# Fitting a helical minibinder to an IS200-like transposase domain

How can a small helical protein grip a surface that mixes aromatic rings, acidic groups and exposed loop backbone? Nonpolar groups gain from being buried, while polar groups need new partners to replace the water they lose. Our target, a transposase IS200-like domain-containing protein from Bacillota, poses this problem.

Target sequence: MILPKGVTGYYYAEHDMPPTIDGKQFKQHCFSIMGRNNGQVFGSLEQQIAVNFFNAEVKVFNKHMHILLNVHYPFLAFASFVDFENIDFIDEPELMKQFSPFYKVLGREELIDPLIIKEGTGKIILENDNELNSAELNQIAYWKPKSVGEVIYNFWD

Starting binder, 89 residues: MSLEEAFLDALEDLFEELKEVAKKLQDPEEREEVLAGRRQYQEHIKAKIPNKYKSGKYEGLSEDEVQEVERKTIKAVKEIMEEAIKKAQ

Co-folded model of the target and the binder:
């Protein structure tokens, strides 16, 4: 995929400011889809500090997992584990079908794709297809994320 | 000095600030103010740790190791902030 401008939530110039997704609608979709699958949604879904994504903790198909939505782009992913150091991305084919009408659902293989970073004179160059602004590239240089998924769902804020 | 020792020292230096931040996060109005300024607070932490390096307190650490201390310290602060919010709810 092409990493779009502002996906990380960082910008210097006002014209680089990313859009914002409606968290209420995400909450409604999570409750509706969990209801269809006899699943449960835990927590409030309203407060996530220091991240650029919504995180719905759910129990469905007899397992606990997370539904992640980037706050700036409609990029949705599933994870078995989320903390401040790691996200373990997974594929959930049945839920992918049900969320796909509303969001671009990203697969595990795409999300674990490694970042290809070259350090030039004074700046990093990200060789992965991207439209990232200079503020976002500076954050990548600092946090050294390992994969595309760690850029889309980050703890940098 | 080891990475672990430098990390614990950085947290010790931030202790009083973190107590005030944690208290503010328990009040809904003050919480919003703290979260609005979180990037500026993160920059404050980043600046504080390099200043210690210049003073010689982190003697024996490479620039990469100092940066790793910064990353670890910031992550620990975010965990403390998250815990403070959860306890208020």
């Amino acid at each position: 995929m092409i990493l779009p401008k502002g996906v990380t939530g960082y910008y210097y110039a006002e014209h680089d400011m990313p859009p914002t997704i409606d968290g209420k609608q995400f909450k409604q979709h999570c409750f509706s889809i969990m209801g269809r699958n006899n699943g449960q949604v835990f927590g409030s879904l309203e407060q996530q500090i220091a991240v650029n994504f919504f995180n719905a903790e759910v129990k469905v198909f007899n397992k606990h997992m997370h539904i992640l939505l980037n706050v700036h782009y409609p990029f949705l992913a599933f994870a078995s584990f989320v903390d401040f150091e790691n996200i373990d991305f997974i594929d959930e084919p049945e839920l992918m079908k049900q969320f796909s009408p509303f969001y671009k659902v990203l697969g595990r293989e795409e999300l674990i794709d490694p970042l290809i970073i070259k350090e030039g004179t004074g700046k990093i160059i990200l060789e992965n297809d991207n439209e990232l602004n200079s503020a976002e590239l500076n954050q990548i240089a600092y946090w050294k994320p390992k994969s595309v998924g760690e850029v889309i769902y980050n703890f940098w804020d | 000095m080891s990475l672990e020792e430098a990390f614990l020292d950085a947290l010790e230096d931030l202790f009083e600030e973190l107590k005030e931040v944690a208290k503010k996060l328990q009040d809904p109005e003050e919480r919003e103010e703290v979260l609005a300024g979180r990037r500026q607070y993160q920059e404050h932490i980043k600046a504080k740790i390099p200043n210690k390096y210049k003073s010689g307190k982190y003697e024996g650490l490479s620039e990469d190791e100092v940066q790793e201390v910064e990353r670890k310290t910031i992550k620990a602060v975010k965990e403390i902030m998250e815990e403070a919010i959860k306890k208020a709810q």

Every structure and binding outcome here comes from computational prediction, not measurement. Each round mutates the working design, the best so far, and is compared with it. Target residues are labelled as such, and all others belong to the binder.

## The face formed by helices 2 and 3

Q: What happens when R38K and K46L in helix 2 join R71M and K78N in helix 3?

A: Computed binding goes down sharply, and the starting design stays. Originally, Arg38 forms a salt bridge with target Asp157, Lys46 rests against target Tyr142, and Arg71 and Lys78 hydrogen-bond to the target backbone at Tyr142 and Phe155, respectively. The variant cannot be placed reliably, and no single mutation can be blamed.

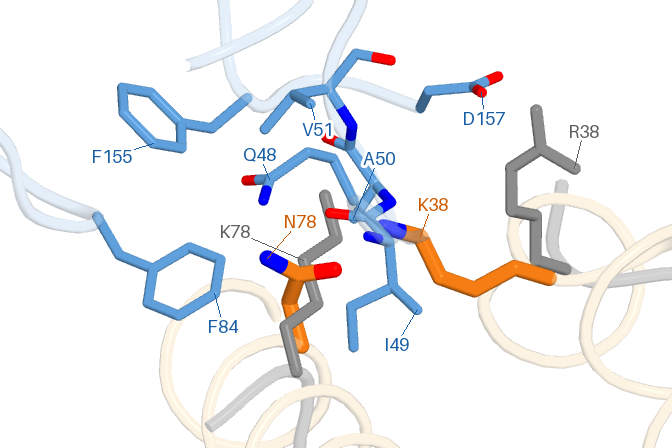
K78N and R38K are overlaid on the earlier pose near target Ala50, Phe84, Phe155 and Asp157, with old side chains gray, new ones orange and target residues blue. Throughout, dashed lines are the polar contacts of just the one model drawn; the text counts only contacts that most of the models share.

Q: How does helix 3 respond to E70G, K75R and E79R?

A: The predicted effect is positive, and all three enter the working design. Gly70 gives up the glutamate's hydrogen bond to target Tyr142, position 75 shifts from target Trp143 to target Glu85, and position 79 stays against target Phe84. Added positive charge may suit the site's acidic groups, though the mutations are not tested separately.

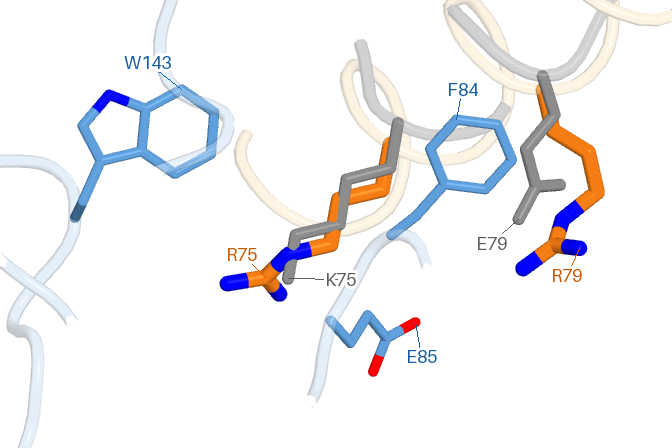
K75R and E79R appear beside target Phe84, Glu85 and Trp143.

Q: What does R75H, placing a ring in helix 3, do?

A: The ranking is about the same, so Arg75 remains. Histidine keeps the contact with target Glu85 and adds target Phe84 and Trp143. Touching more residues does not necessarily improve a design.

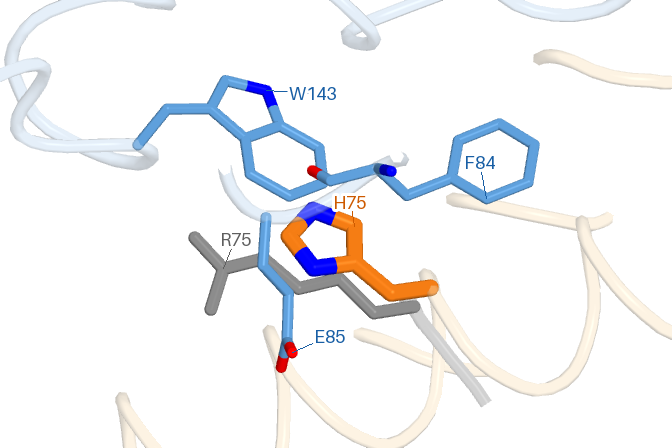
R75H is shown with target Phe84, Glu85 and Trp143.

Q: What follows from R39V in helix 2 with R79Y and E82D in helix 3?

A: The calculation strongly disfavors this set, which is dropped. Arg39 had hydrogen-bonded to the backbone of target Gly9, leaned on target Tyr10 and paired with target Asp157, while Arg79 and Glu82 met target Phe84. Valine cannot supply those polar bonds, but without a trustworthy model the cause stays open.

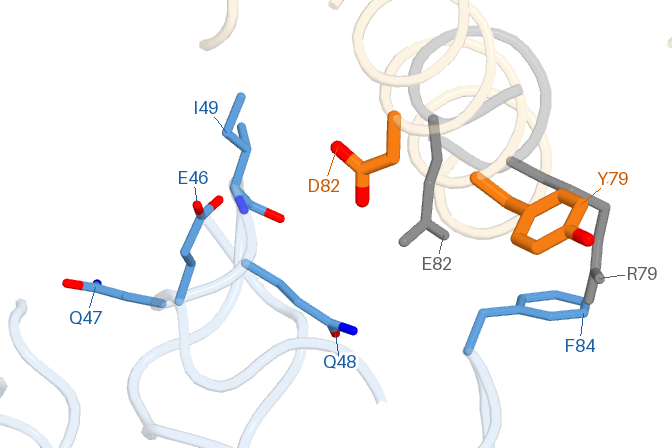
E82D and R79Y appear near target Ile49 and Phe84.

## Around the target's chain end and aromatic helix

Q: How does Q42M, exchanging an amide for a thioether in helix 2, fare?

A: It ranks lower and is set aside. Gln42 hydrogen-bonds to the backbone of target Trp156, whereas methionine only grazes target Asp157. Losing that bond plausibly matters, although Ile74 also leaves target Tyr142 and Arg38 trades its salt bridge with target Asp157 for a backbone hydrogen bond.

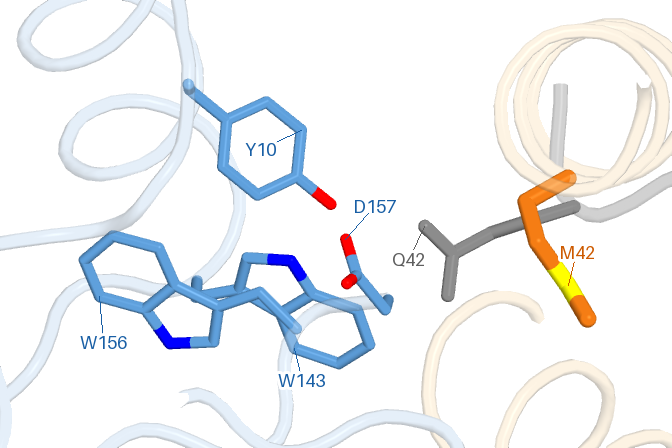
Q42M is drawn with target Trp156 and Asp157.

Q: What does R39K, swapping one positive side chain for another, change?

A: Computed binding goes down, so Arg39 stays. Lysine preserves the salt bridge to target Asp157 but loses the contacts with target Gly9 and Tyr10. Charge alone seems insufficient: arginine's flat guanidinium group can donate hydrogen bonds in several directions while lying against a ring.

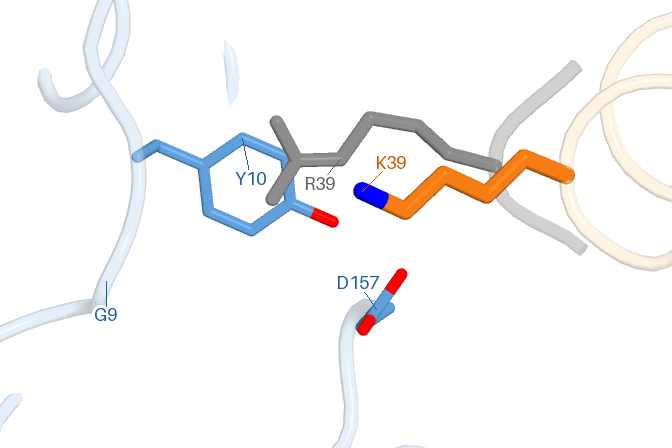
R39K appears with target Gly9, Tyr10 and Asp157.

Q: What if Q42N shortens the amide side chain by one carbon?

A: The modelled interface improves, and Asn42 is carried forward. The hydrogen bond to the backbone of target Trp156 survives, Arg39 settles against target Asp157, and Arg75 reaches target Trp143. A shorter amide may let its neighbours fit more closely. Arg38 makes the same trade as with Q42M, so that switch cannot explain the opposite outcomes.

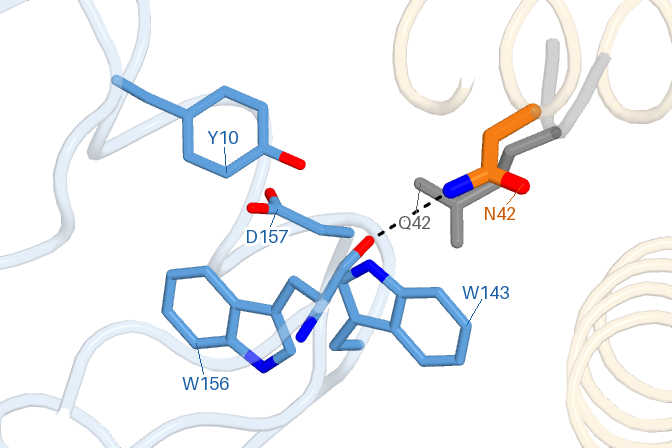
Q42N is shown among target Tyr10, Trp143, Trp156 and Asp157.

Q: How does I74Y, an aromatic substitution in helix 3, turn out?

A: It ranks far lower, and Ile74 is retained. Isoleucine nestles against target Tyr142 and Trp143, while tyrosine keeps only the latter. Asn42 also loses its bond to target Trp156, and the Arg71 backbone its bond to target Tyr142, suggesting that the larger ring displaces its surroundings.

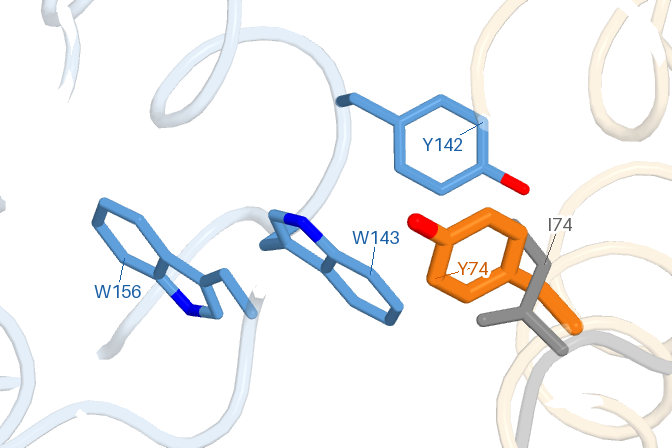
I74Y appears beside target Tyr142, Trp143 and Trp156.

## Arginines and their neighbours across both helices

Q: What comes of combining R39L, R71F and R79Q?

A: The predicted effect is strongly negative, and none is kept. No dependable arrangement of the complex emerges. Leucine and phenylalanine cannot reproduce the side-chain hydrogen bonds from Arg39 to target Gly9 and from Arg71 to target Tyr142, a likely cost. Arg79's contact with target Phe84 may also be affected.

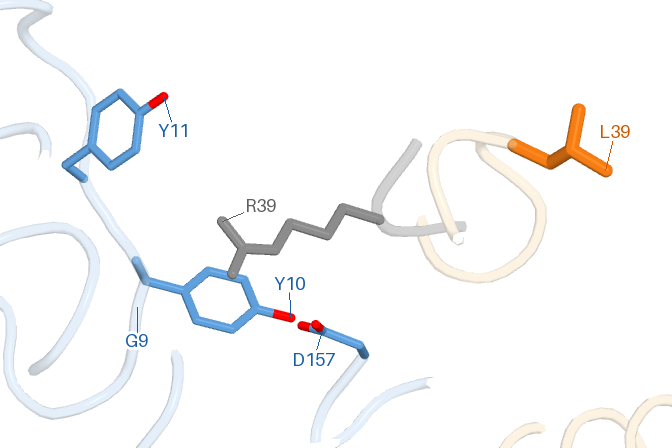
R39L is overlaid on the earlier pose near target Gly9, Tyr10 and Asp157.

Q: What does E82N, removing a charge late in helix 3, bring?

A: Computed binding holds about level, and Glu82 stays. Glutamate touches target Ile49 and Phe84, while asparagine reaches only the phenylalanine. Neither polar side chain seems especially suited to these oily partners.

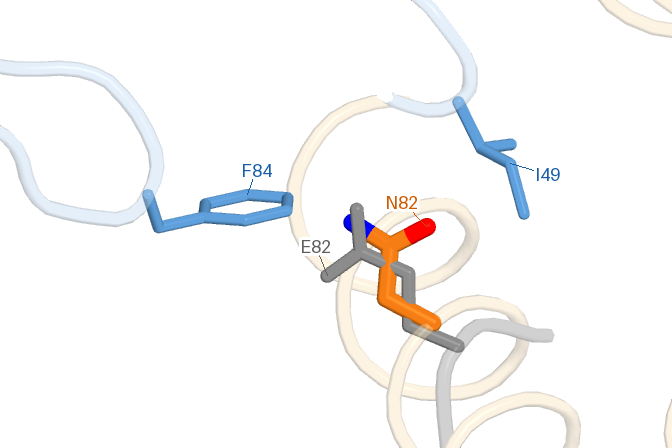
E82N is drawn with target Ile49 and Phe84.

Q: What happens when R39G removes a side chain altogether?

A: The modelled interface deteriorates greatly, so the mutation is discarded. Glycine loses target Gly9 and Tyr10 and merely brushes target Asp157, while Arg75 loses a salt bridge to target Glu85. Together with the milder setback from lysine, this suggests that both charge and shape count at position 39.

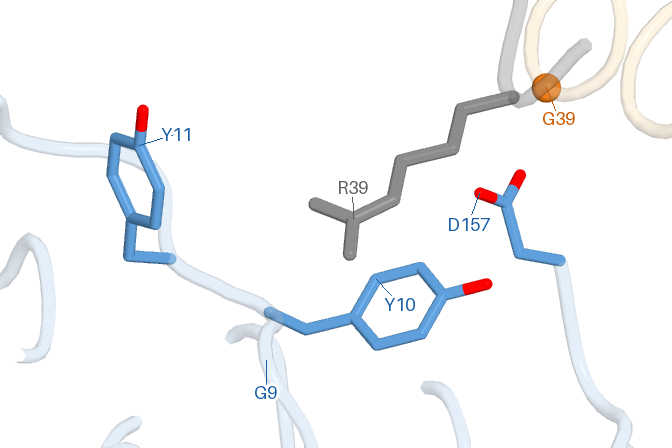
R39G appears with target Gly9, Tyr10 and Asp157.

Q: Where does R71N, a shorter polar residue in helix 3, rank?

A: Far lower, leaving Arg71 in place. Arginine lies against target Tyr142 and Trp143 and bonds to that tyrosine's backbone. Asparagine still touches the tryptophan and hydrogen-bonds to the tyrosine, but no longer lies against it or engages its backbone. Asn42 also loses its bond, and new ones from Glu43 to target Gln139 and Gln67 to target Tyr142 apparently fail to compensate.

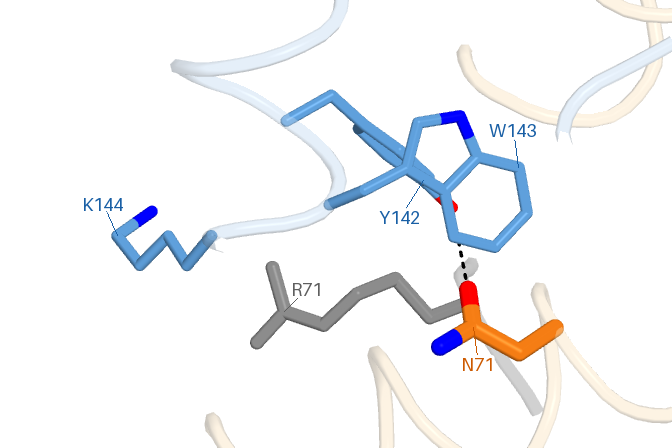
R71N is shown beside target Tyr142, Trp143 and Lys144.

Q: How do R38N, G70Y and K78V perform together?

A: They are heavily disfavored by the calculation and left behind. Beforehand, Arg38 bonds to the target backbone at Asp157, Lys78 does so at target Ala50 and Phe155, and Gly70 scarcely meets target Tyr142. Lost reach or added bulk could be responsible, but the variant's placement is too uncertain to tell.

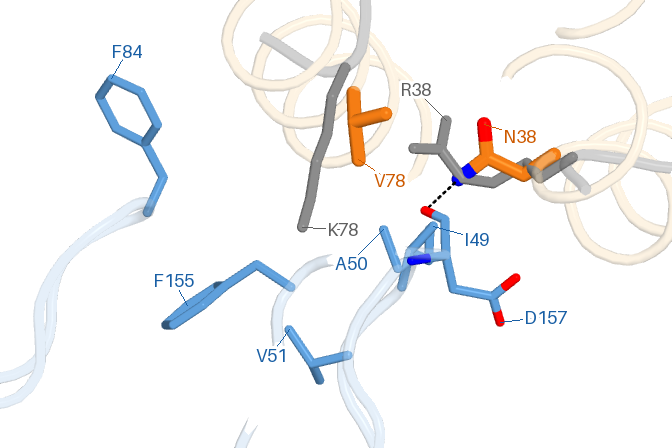
K78V and R38N appear near target Ala50, Phe84, Phe155 and Asp157.

Q: What about L35K, R39T and K46Y in helix 2, plus R79W?

A: Computed binding goes down steeply, and the working design is unchanged. The set alters Leu35 against target Ile49, Arg39 at target Asp157, Lys46 bonded to target Gln139, and Arg79 against target Phe84. No reliable complex is predicted. Losing Arg39 could be enough, though the others may contribute.

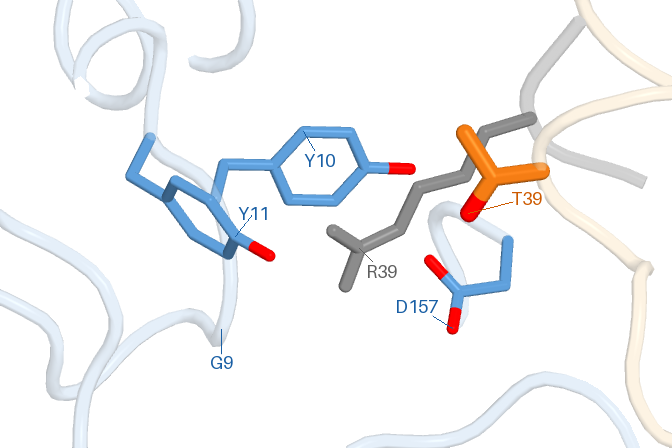
R39T is overlaid on the earlier pose beside target Gly9, Tyr10 and Asp157.

## The target's Ile49 and Phe84 loops, and positions farther out

Q: What is the effect of E82L, a nonpolar replacement in helix 3?

A: Computed binding goes up, and Leu82 joins the working design. It touches target Ile49 and Phe84, just as glutamate does. The gain probably comes from covering these hydrophobic groups without drawing a charge out of water.

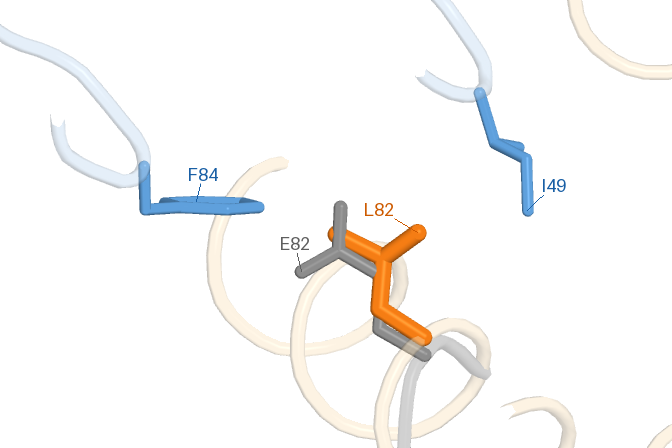
E82L is shown with target Ile49 and Phe84.

Q: How does K54R in helix 2 compare?

A: The predicted effect is roughly neutral, and Lys54 stays. Neither side chain makes lasting contact with the target, and the charge is preserved.

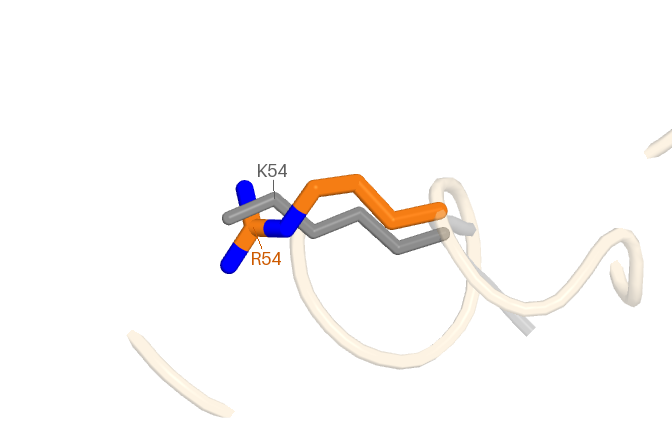
K54R is shown with no target residue close enough to draw.

Q: What results from E16P and A22V in helix 1, K52A in helix 2 and K78R in helix 3?

A: The design ranks higher, and all four are adopted. Only position 78 steadily touches the target. Lysine bonds to the backbone of target Ala50 and Phe155, whereas arginine bonds to that of target Ala50, Phe84 and Asp157 while resting on target Phe155. Bridging these loops may explain the gain, but indirect effects of the other mutations cannot be excluded.

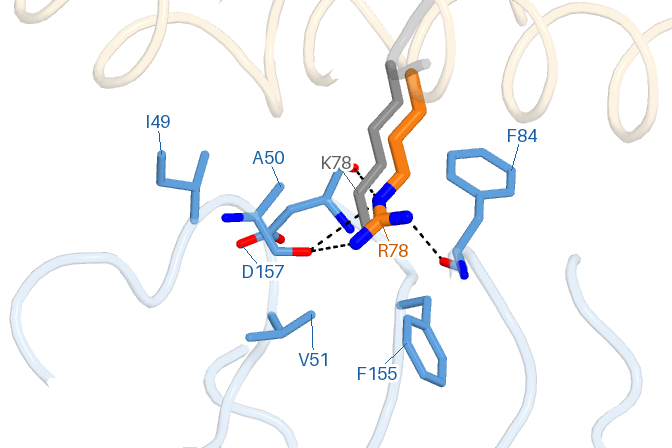
K78R appears among target Ala50, Phe84, Phe155 and Asp157.

Q: What does trimming a side chain with L82V do?

A: The modelled interface is about as good, so Leu82 remains. Valine also covers target Ile49 and Phe84, while Arg78 shifts a backbone hydrogen bond from target Asp157 to target Ile49. Nonpolar character seems more important here than exact size.

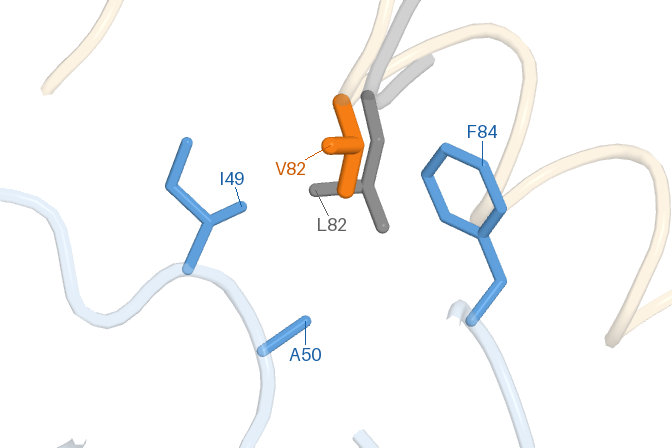
L82V is drawn beside target Ile49, Ala50 and Phe84.

## The whole interface

The best design carries E16P, A22V, Q42N, K52A, E70G, K75R, K78R, E79R and E82L. It ranks far higher than the start, and its interface is predicted with confidence.

Final sequence: MSLEEAFLDALEDLFPELKEVVKKLQDPEEREEVLAGRRQYNEHIKAKIPNAYKSGKYEGLSEDEVQEVGRKTIRAVRRIMLEAIKKAQ

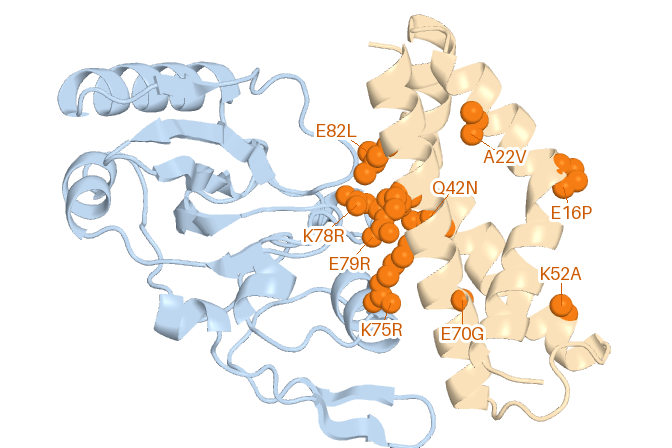
The final complex shows the target in pale blue and the binder in pale orange, with side chains that differ from the start as orange spheres.

The predictions favor a binder that hydrogen-bonds to the target's backbone and covers the nonpolar groups nearby. Single mutations support arginine at 39 for target Gly9, Tyr10 and Asp157, a short amide at 42 for target Trp156, and Arg71 with a compact Ile74 for target Tyr142 and Trp143. At 82, they favor leucine or valine against target Ile49 and Phe84, a patch that Leu35 and Ile85 also touch.

Arginines at 75, 78 and 79 are favored only as parts of combinations, and histidine does about as well at 75. Arg38 and Lys46 contact the target but are never tested alone. The calculations argue against replacing Arg39, even with lysine, shortening Arg71 to asparagine, putting methionine at 42, or enlarging Ile74 to tyrosine.